Q: The target is the copper resistance protein NlpE from Bacteroidota, possibly just one domain of it.

Target sequence: MKKVFTLGFAIFLTSLTISSFSQSACVEYHVTKCKNPDSKGYSVAEASRSALLLKGQTSEFRFTIYQGKDYRITICGEDALGPYLQYQIVDWETNEVLYDNKDYNYTKEFEFTVLMSKTVRIVVTIPSDSEDPASKSISLRPKSTSMGCIGVLIEEMITPKKGF

Starting nanobody, numbered sequentially like the target: EVQLVESGGGLVQAGGSLGLSCSASGLLLGIIVMGWYRQAPGKQREFVARIRSDGNTEYADTVKGRFTISRDNAKNTVYLQMNSLKPEDTAVYYCSSRISPDTWYWGQGTLVTVSS

Predicted structure:
Amino acid sequence: MKKVFTLGFAIFLTSLTISSFSQSACVEYHVTKCKNPDSKGYSVAEASRSALLLKGQTSEFRFTIYQGKDYRITICGEDALGPYLQYQIVDWETNEVLYDNKDYNYTKEFEFTVLMSKTVRIVVTIPSDSEDPASKSISLRPKSTSMGCIGVLIEEMITPKKGF
Amino acid sequence: EVQLVESGGGLVQAGGSLGLSCSASGLLLGIIVMGWYRQAPGKQREFVARIRSDGNTEYADTVKGRFTISRDNAKNTVYLQMNSLKPEDTAVYYCSSRISPDTWYWGQGTLVTVSS
Repeated sequence: MKKVFTLGFAIFLTSLTISSFSQSACVEYHVTKCKNPDSKGYSVAEASRSALLLKGQTSEFRFTIYQGKDYRITICGEDALGPYLQYQIVDWETNEVLYDNKDYNYTKEFEFTVLMSKTVRIVVTIPSDSEDPASKSISLRPKSTSMGCIGVLIEEMITPKKGF
Repeated sequence: EVQLVESGGGLVQAGGSLGLSCSASGLLLGIIVMGWYRQAPGKQREFVARIRSDGNTEYADTVKGRFTISRDNAKNTVYLQMNSLKPEDTAVYYCSSRISPDTWYWGQGTLVTVSS
């Protein structure tokens, strides 16, 4: 073990080339493209993310949801990514899927209230061309890799109190 | 996917009371808005009551003061207590929830009949 310490410098590939949402050229895409004109008292949370993703790519980030808050989460993306943008809210500790917009016809917006704080992963999946029903008859065409900006807008507010 | 199941419907005399409940399953996060609609024979479905997760309520004018909506957030369950019932309250009562602006869920309905 000790005699091979110099070989440890041959570690490659797993460095900064692994893309994350925070390193994309799509800075602030979630602010400009995912907003709902009706704020309903929500404000944009700093956990919101924008990224440049490819069709077929899955990416995820960590987020803590807090008791006593309401959240509105919206996914949006450039046309090149297609309409079937998927995200899941997954319990960090149990891996239980708490919400999957695929089950709701890929609806873009979801609102929920939090009764107990927890850490989650937001898992974003862009379907590949092979998962697009419209593309399955064109297997002879050259494959194209489409990329585009995607946004996950996370909005929050303190849960309103009854009886102003 | 969310499924809504109503219970508590039945026959009751005018002036009487009846409690409805609706349980939502298939969603593990709190539903912000739940409510009740009703449809009498030959009429359009109409709003009855709505409750937010924060306890904020809204009622149709025709039921204010007689009906009370409440909820158990931990169970994603909504209740409708109906008092001072009138024959005009006879309808199929539907539980509703809204997951997003374009995604509404409805129960199968429960019949309430108010006899005079």

A: All structures and binding outcomes here come from computation, not measurement.

Q: The first trial makes L29F in the binder's CDR1 and Y105F in CDR3. How does this variant rank against the starting design?

A: Below it in predicted binding. Binder L29 nestles against L98, F110 and F112, a hydrophobic patch on the target's strands, while Y105 leans on target Y104. The variant has no reliably modelled pose, so its contacts are unknown. A ring at 29 may crowd the patch, but the lost hydroxyl at 105 could also matter. The starting sequence remains the working design.

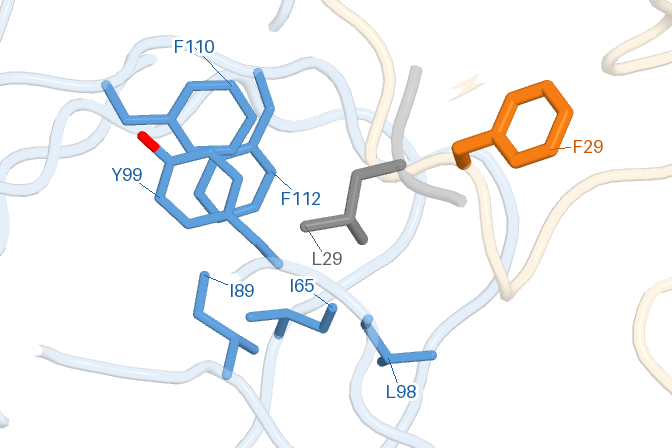
L29F near target L98, F110 and F112, with the old side chain gray, the new one orange and target residues blue. The close-ups each come from a single predicted structure, whose polar contacts are dashed; the text counts only contacts that most of the models share.

Q: Is binding lower or higher after I32D in CDR1?

A: Far lower, by prediction. Binder I32 lies against target D70, E111 and F112. The variant cannot be placed with confidence, but aspartate would take away hydrophobic surface and bring a negative charge beside two acidic residues, a likely source of repulsion. I32 stays.

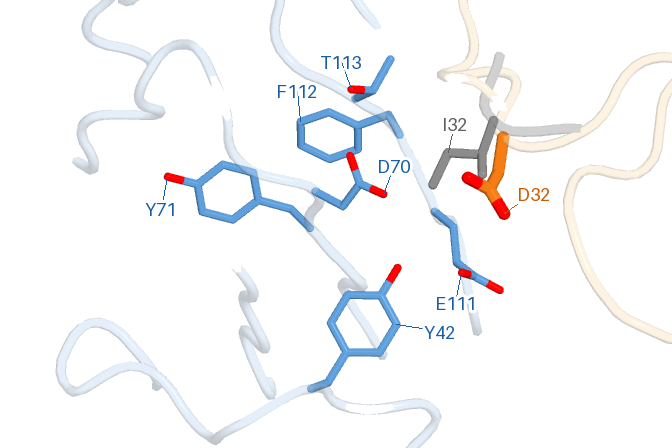
I32D overlaid on the earlier pose, beside target D70, E111 and F112.

Q: Is binding preserved, improved or reduced following L27I in CDR1 and T103D in CDR3?

A: Reduced in the model, so neither is kept. Binder L27 touches target F110, and T103 touches target Y104. No dependable pose emerges for the variant. Isoleucine's branching may fit F110 less well, or aspartate may be a poor partner for the tyrosine ring; the pair doesn't separate these possibilities.

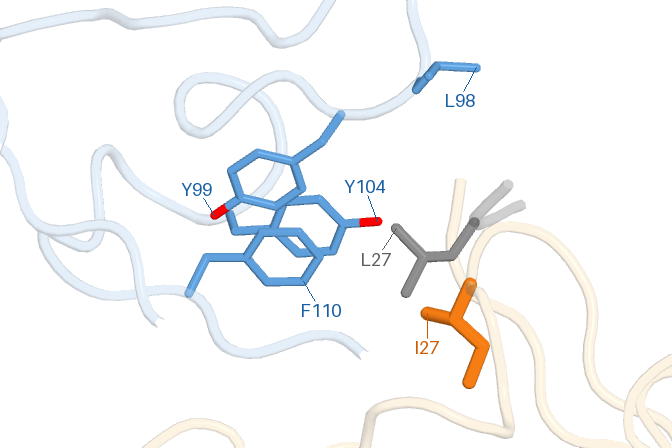
L27I overlaid on the earlier pose, near target L98, Y104 and F110.

Q: How's binding affected by S53L in CDR2?

A: Negatively, and the predicted loss is large. The binder's small serine sits against target T113. Where the leucine would go is uncertain, but the site plausibly lacks room for it, and leucine gives up a hydroxyl suited to these polar surroundings. Serine is retained.

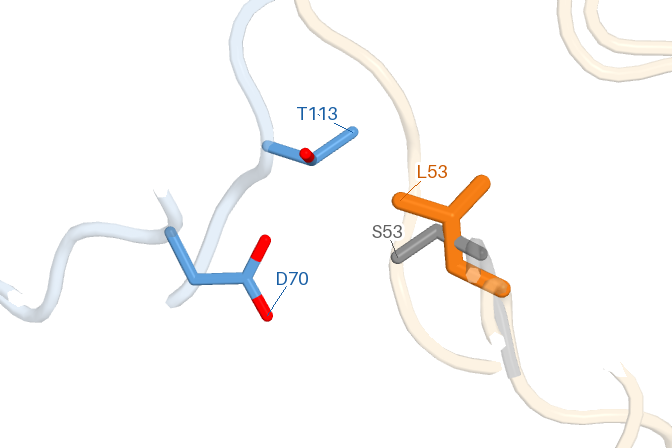
S53L with target D70 and T113.

Q: Where does P101N, in CDR3, rank against the working design?

A: Above it in predicted binding. Binder P101 simply rests on target E109. Asparagine packs against and hydrogen-bonds to target K40, and also makes a backbone hydrogen bond with target E111. Proline restricts the backbone and has no amide hydrogen, so replacing it probably helps CDR3 lie along the target strand.

Elsewhere, binder V33 and R50 reach target F164, and binder V2 gains a backbone hydrogen bond with target Y104. Binder D54, S100 and T103 give up their respective interactions with target P160, T107 and Y104. P101N joins the working design.

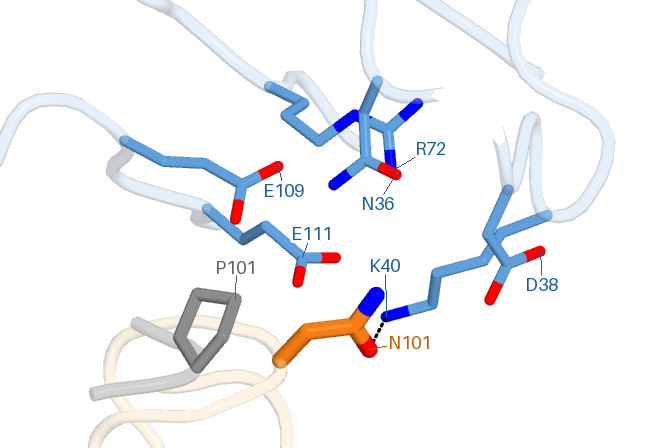
P101N among target K40, E109 and E111.

Q: With D54S and N56I together in CDR2, is binding lower or higher?

A: Higher, as computed. Binder position 54 goes from touching target K161 to hydrogen-bonding with the backbone of target P160. Position 56 loses its hydrogen bond to the K161 backbone, but isoleucine still lies along target K161 and K162 and now reaches F164. A nonpolar side chain should suit that ring and the lysines' hydrocarbon stems, though either mutation could supply the gain. Both are carried forward.

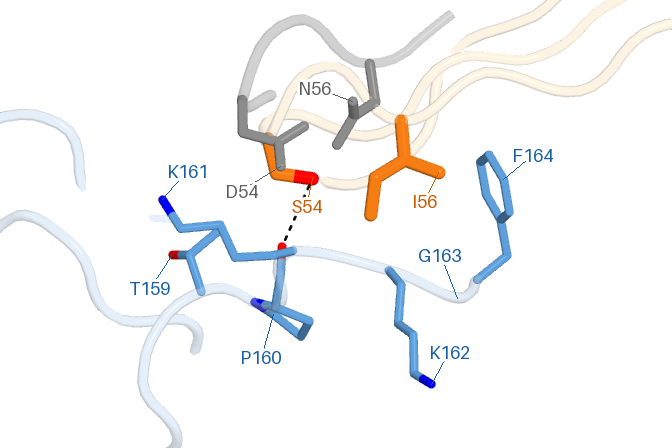
D54S and N56I beside target P160, K161, K162 and F164.

Q: Do I32Y in CDR1 and I56T in CDR2 preserve, improve or reduce binding?

A: They sharply reduce predicted binding. Binder I32 fits among target D70, E111, F112 and T113, and I56 covers target K161, K162 and F164. Without a trustworthy pose for the variant, the reasons are tentative: tyrosine may be too large for the first site, and threonine offers less hydrophobic surface to the second. Both are dropped.

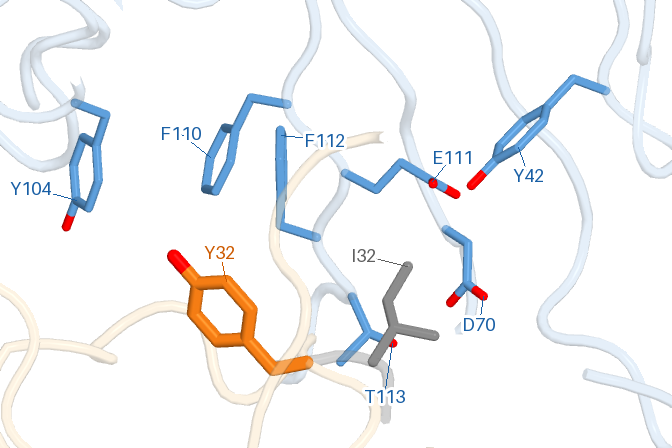
I32Y overlaid on the earlier pose, among target D70, E111, F112 and T113.

Q: What effect do S53Q and E58Q, both in CDR2, have on binding?

A: A negative one in the prediction. Binder Q53 keeps the contact with target T113 and extends to L115, while position 58 touches target F164 as before. However, binder R52 loses its hydrogen bond to the backbone of target G163, and binder N73 leaves L115. A longer residue at 53 may displace its neighbours, which would agree with S53L, although E58Q could contribute. Neither is adopted.

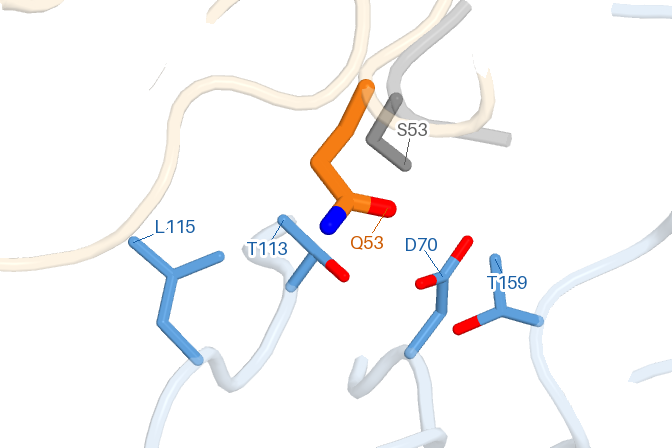
S53Q near target D70, T113 and L115.

Q: How should S100L, in CDR3, be ranked against the working design?

A: Far below it for expected binding. Binder S100 sits against target E109, between binder residues that form backbone hydrogen bonds with that strand. The variant finds no convincing placement; perhaps leucine's bulk holds the loop away from the strand. S100 stays.

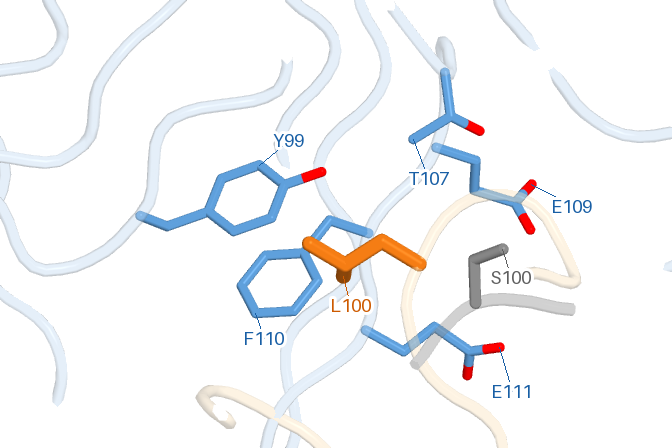
S100L overlaid on the earlier pose, near target T107, E109 and F110.

Q: Is binding lower or higher after I32P in CDR1 and N101R in CDR3?

A: Higher in the model. Binder P32 still touches target E111 and F112, though it lacks isoleucine's contacts with D70 and T113. Binder R101 hydrogen-bonds to target N36 instead of K40 and keeps the backbone hydrogen bonds with E109 and E111. A positive charge plausibly suits those glutamates, and proline may steady CDR1, but their shares of the gain are unresolved. Both enter the working design.

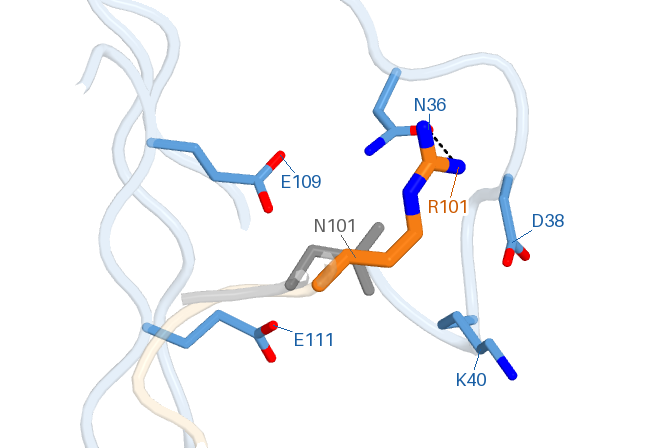
N101R with target N36, K40, E109 and E111.

Q: Following L28M in CDR1 and S100A in CDR3, is binding preserved, improved or reduced?

A: Reduced, according to the prediction. Binder L28 touches target E96 and L98, whereas methionine touches only L98. Alanine at 100 still meets target E109 but lacks serine's hydroxyl. The lost packing at 28 is one possible cause, without clearing S100A. Both are set aside.

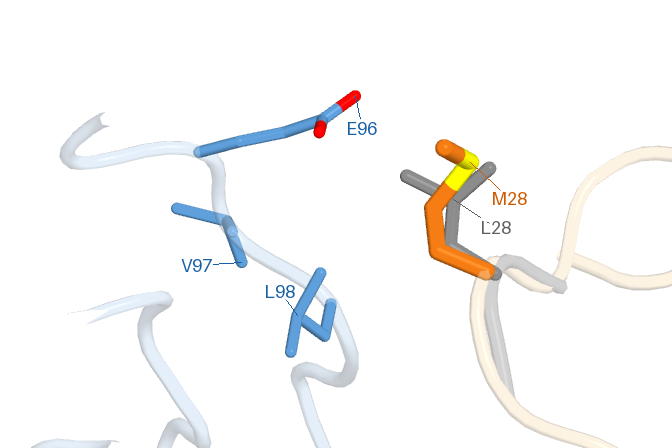
L28M beside target E96, V97 and L98.

Q: How's binding affected by I99V and R101P in CDR3?

A: Negatively, with a steep computed drop. Binder I99 packs against target Y104 and F110 and pairs backbone to backbone with E111, while R101 bonds to target N36, E109 and E111. The variant's arrangement is uncertain. Proline would remove arginine's charge and backbone amide hydrogen, and the shorter valine may reach the aromatic rings less well. The working design is unchanged.

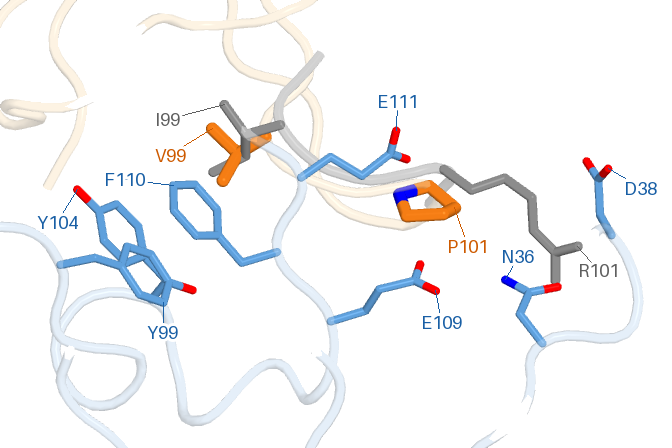
I99V and R101P near target N36, Y104, E109, F110 and E111.

Q: Where does a variant with T57S in CDR2 and Y105N in CDR3 rank?

A: About level with the working design in predicted binding. Binder position 57 only grazes target F164 with either residue. Binder Y105 leans on target Y104, and asparagine makes no consistent contact, which suggests this aromatic pairing is dispensable here. Neither mutation is taken up.

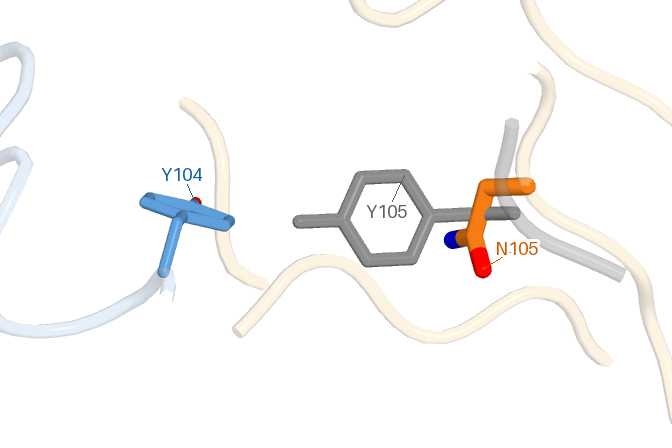
Y105N beside target Y104.

Q: Does T103L, in CDR3, make binding lower or higher?

A: Higher, by prediction. Binder T103 now merely brushes target T107, whereas leucine packs against target Y104, probably giving the ring a better hydrophobic partner. Other contacts shift too: binder P32 touches target D70, S53 hydrogen-bonds to it, and R52 meets target M157. R52 lets go of target P160 and the G163 backbone, and binder V2 loses its bond with Y104. T103L is kept.

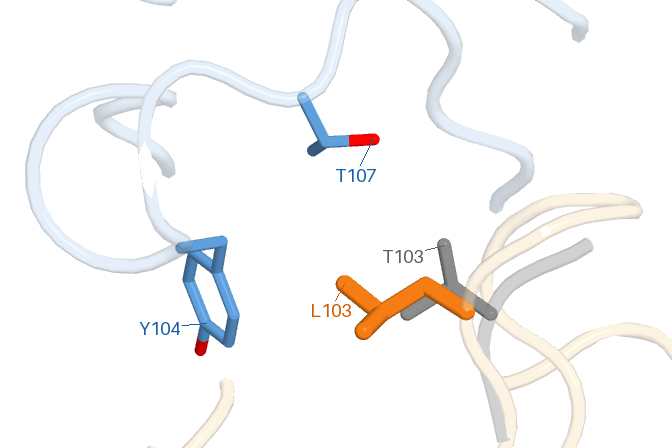
T103L with target Y104 and T107.

Q: Is binding preserved, improved or reduced by I56F in CDR2?

A: Preserved, as modelled. Binder I56 currently touches target K161 and F164; phenylalanine keeps both and adds K162. The extra contact brings no clear benefit, so this site seems to accept either hydrophobic shape. Isoleucine remains.

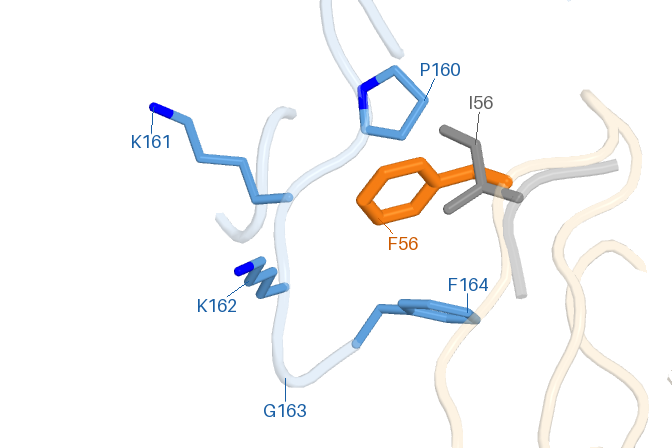
I56F alongside target K161, K162 and F164.

Q: How does R50I, in CDR2, affect binding?

A: Negatively, in the prediction. Either residue contacts target F164, so that contact alone doesn't explain it. Elsewhere, binder P32 and S53 lose target D70, and R52 moves from target M157 to P160. Binder S54 gains a hydrogen bond to the P160 backbone, and I56 reaches target K162. These additions along the target's tail may not repay the losses around D70. R50 stays.

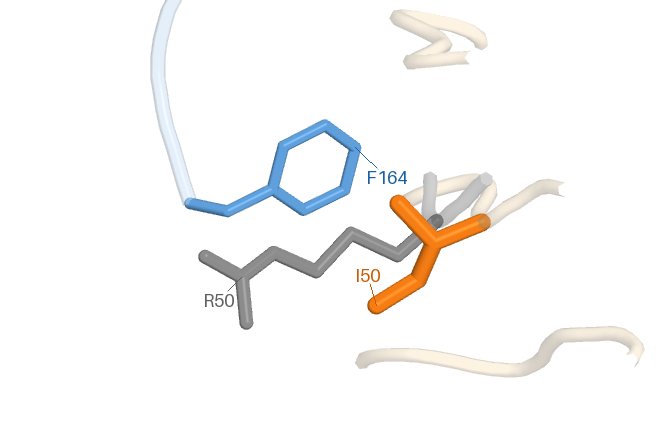
R50I beside target F164.

Q: How does L29F in CDR1, combined with R101P in CDR3, rank against the working design?

A: Far below it in computed binding. Binder L29 occupies the target's L98, F110 and F112 patch. R101 now packs and hydrogen-bonds with target N36, and has a salt bridge and a backbone hydrogen bond with E109. No reliable complex is modelled for the variant. Crowding at 29 and lost polar bonds at 101 are both plausible, and neither mutation is kept.

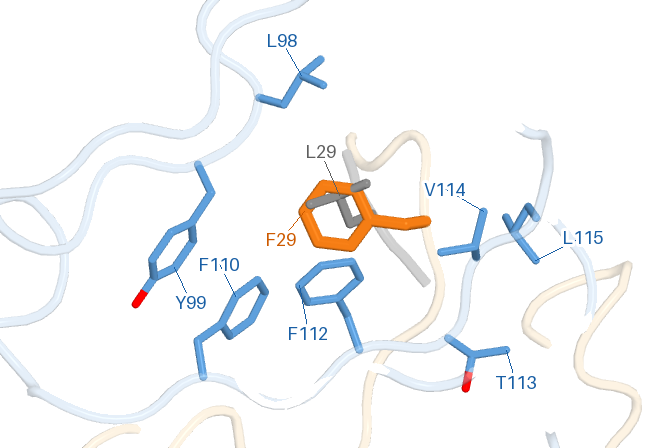
L29F among target L98, F110 and F112.

Q: Which design comes out best overall?

A: The one carrying I32P, D54S, N56I, P101R and T103L, which is predicted to bind far better than the start and has a confidently modelled interface.

Final sequence: EVQLVESGGGLVQAGGSLGLSCSASGLLLGIPVMGWYRQAPGKQREFVARIRSSGITEYADTVKGRFTISRDNAKNTVYLQMNSLKPEDTAVYYCSSRISRDLWYWGQGTLVTVSS

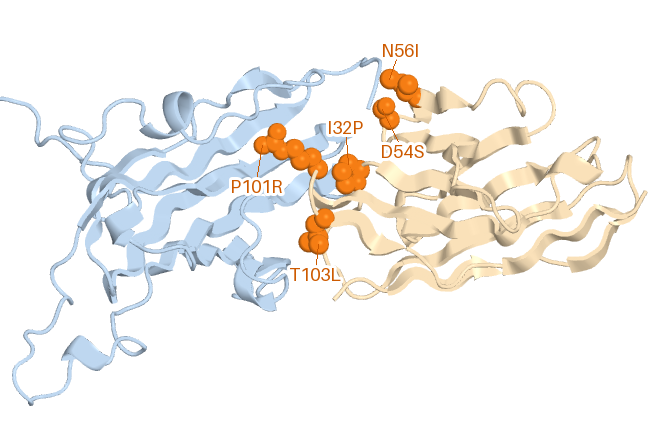
The final complex, with the target pale blue, the binder pale orange and side chains that differ from the start as orange spheres.

Q: What does this target want from a binder?

A: The predictions favor aliphatic side chains on the target's L98, Y104, F110 and F112, supplied by binder L27, L28, L29, I99 and L103. Beside them, binder G30, I99 and R101 make backbone hydrogen bonds with target T113, E111 and E109. Position 101 favors a hydrogen-bonding residue over proline. The target's acidic D70, E111 and E109 pair with binder R52, R98 and R101, although the first two arginines are never varied. Target F164 is surrounded by binder V33, R50, R52, E58 and a hydrophobic residue at 56, where isoleucine and phenylalanine do about equally well.

The models also favor a compact nonpolar residue at binder position 32 and small serines at 53 and 100. The clearest things to avoid are aspartate at 32, leucine at 53 or 100, isoleucine at 50 and proline at 101. Aromatic rings at 29 or 32 look unfavorable too, though that evidence comes only from paired mutations.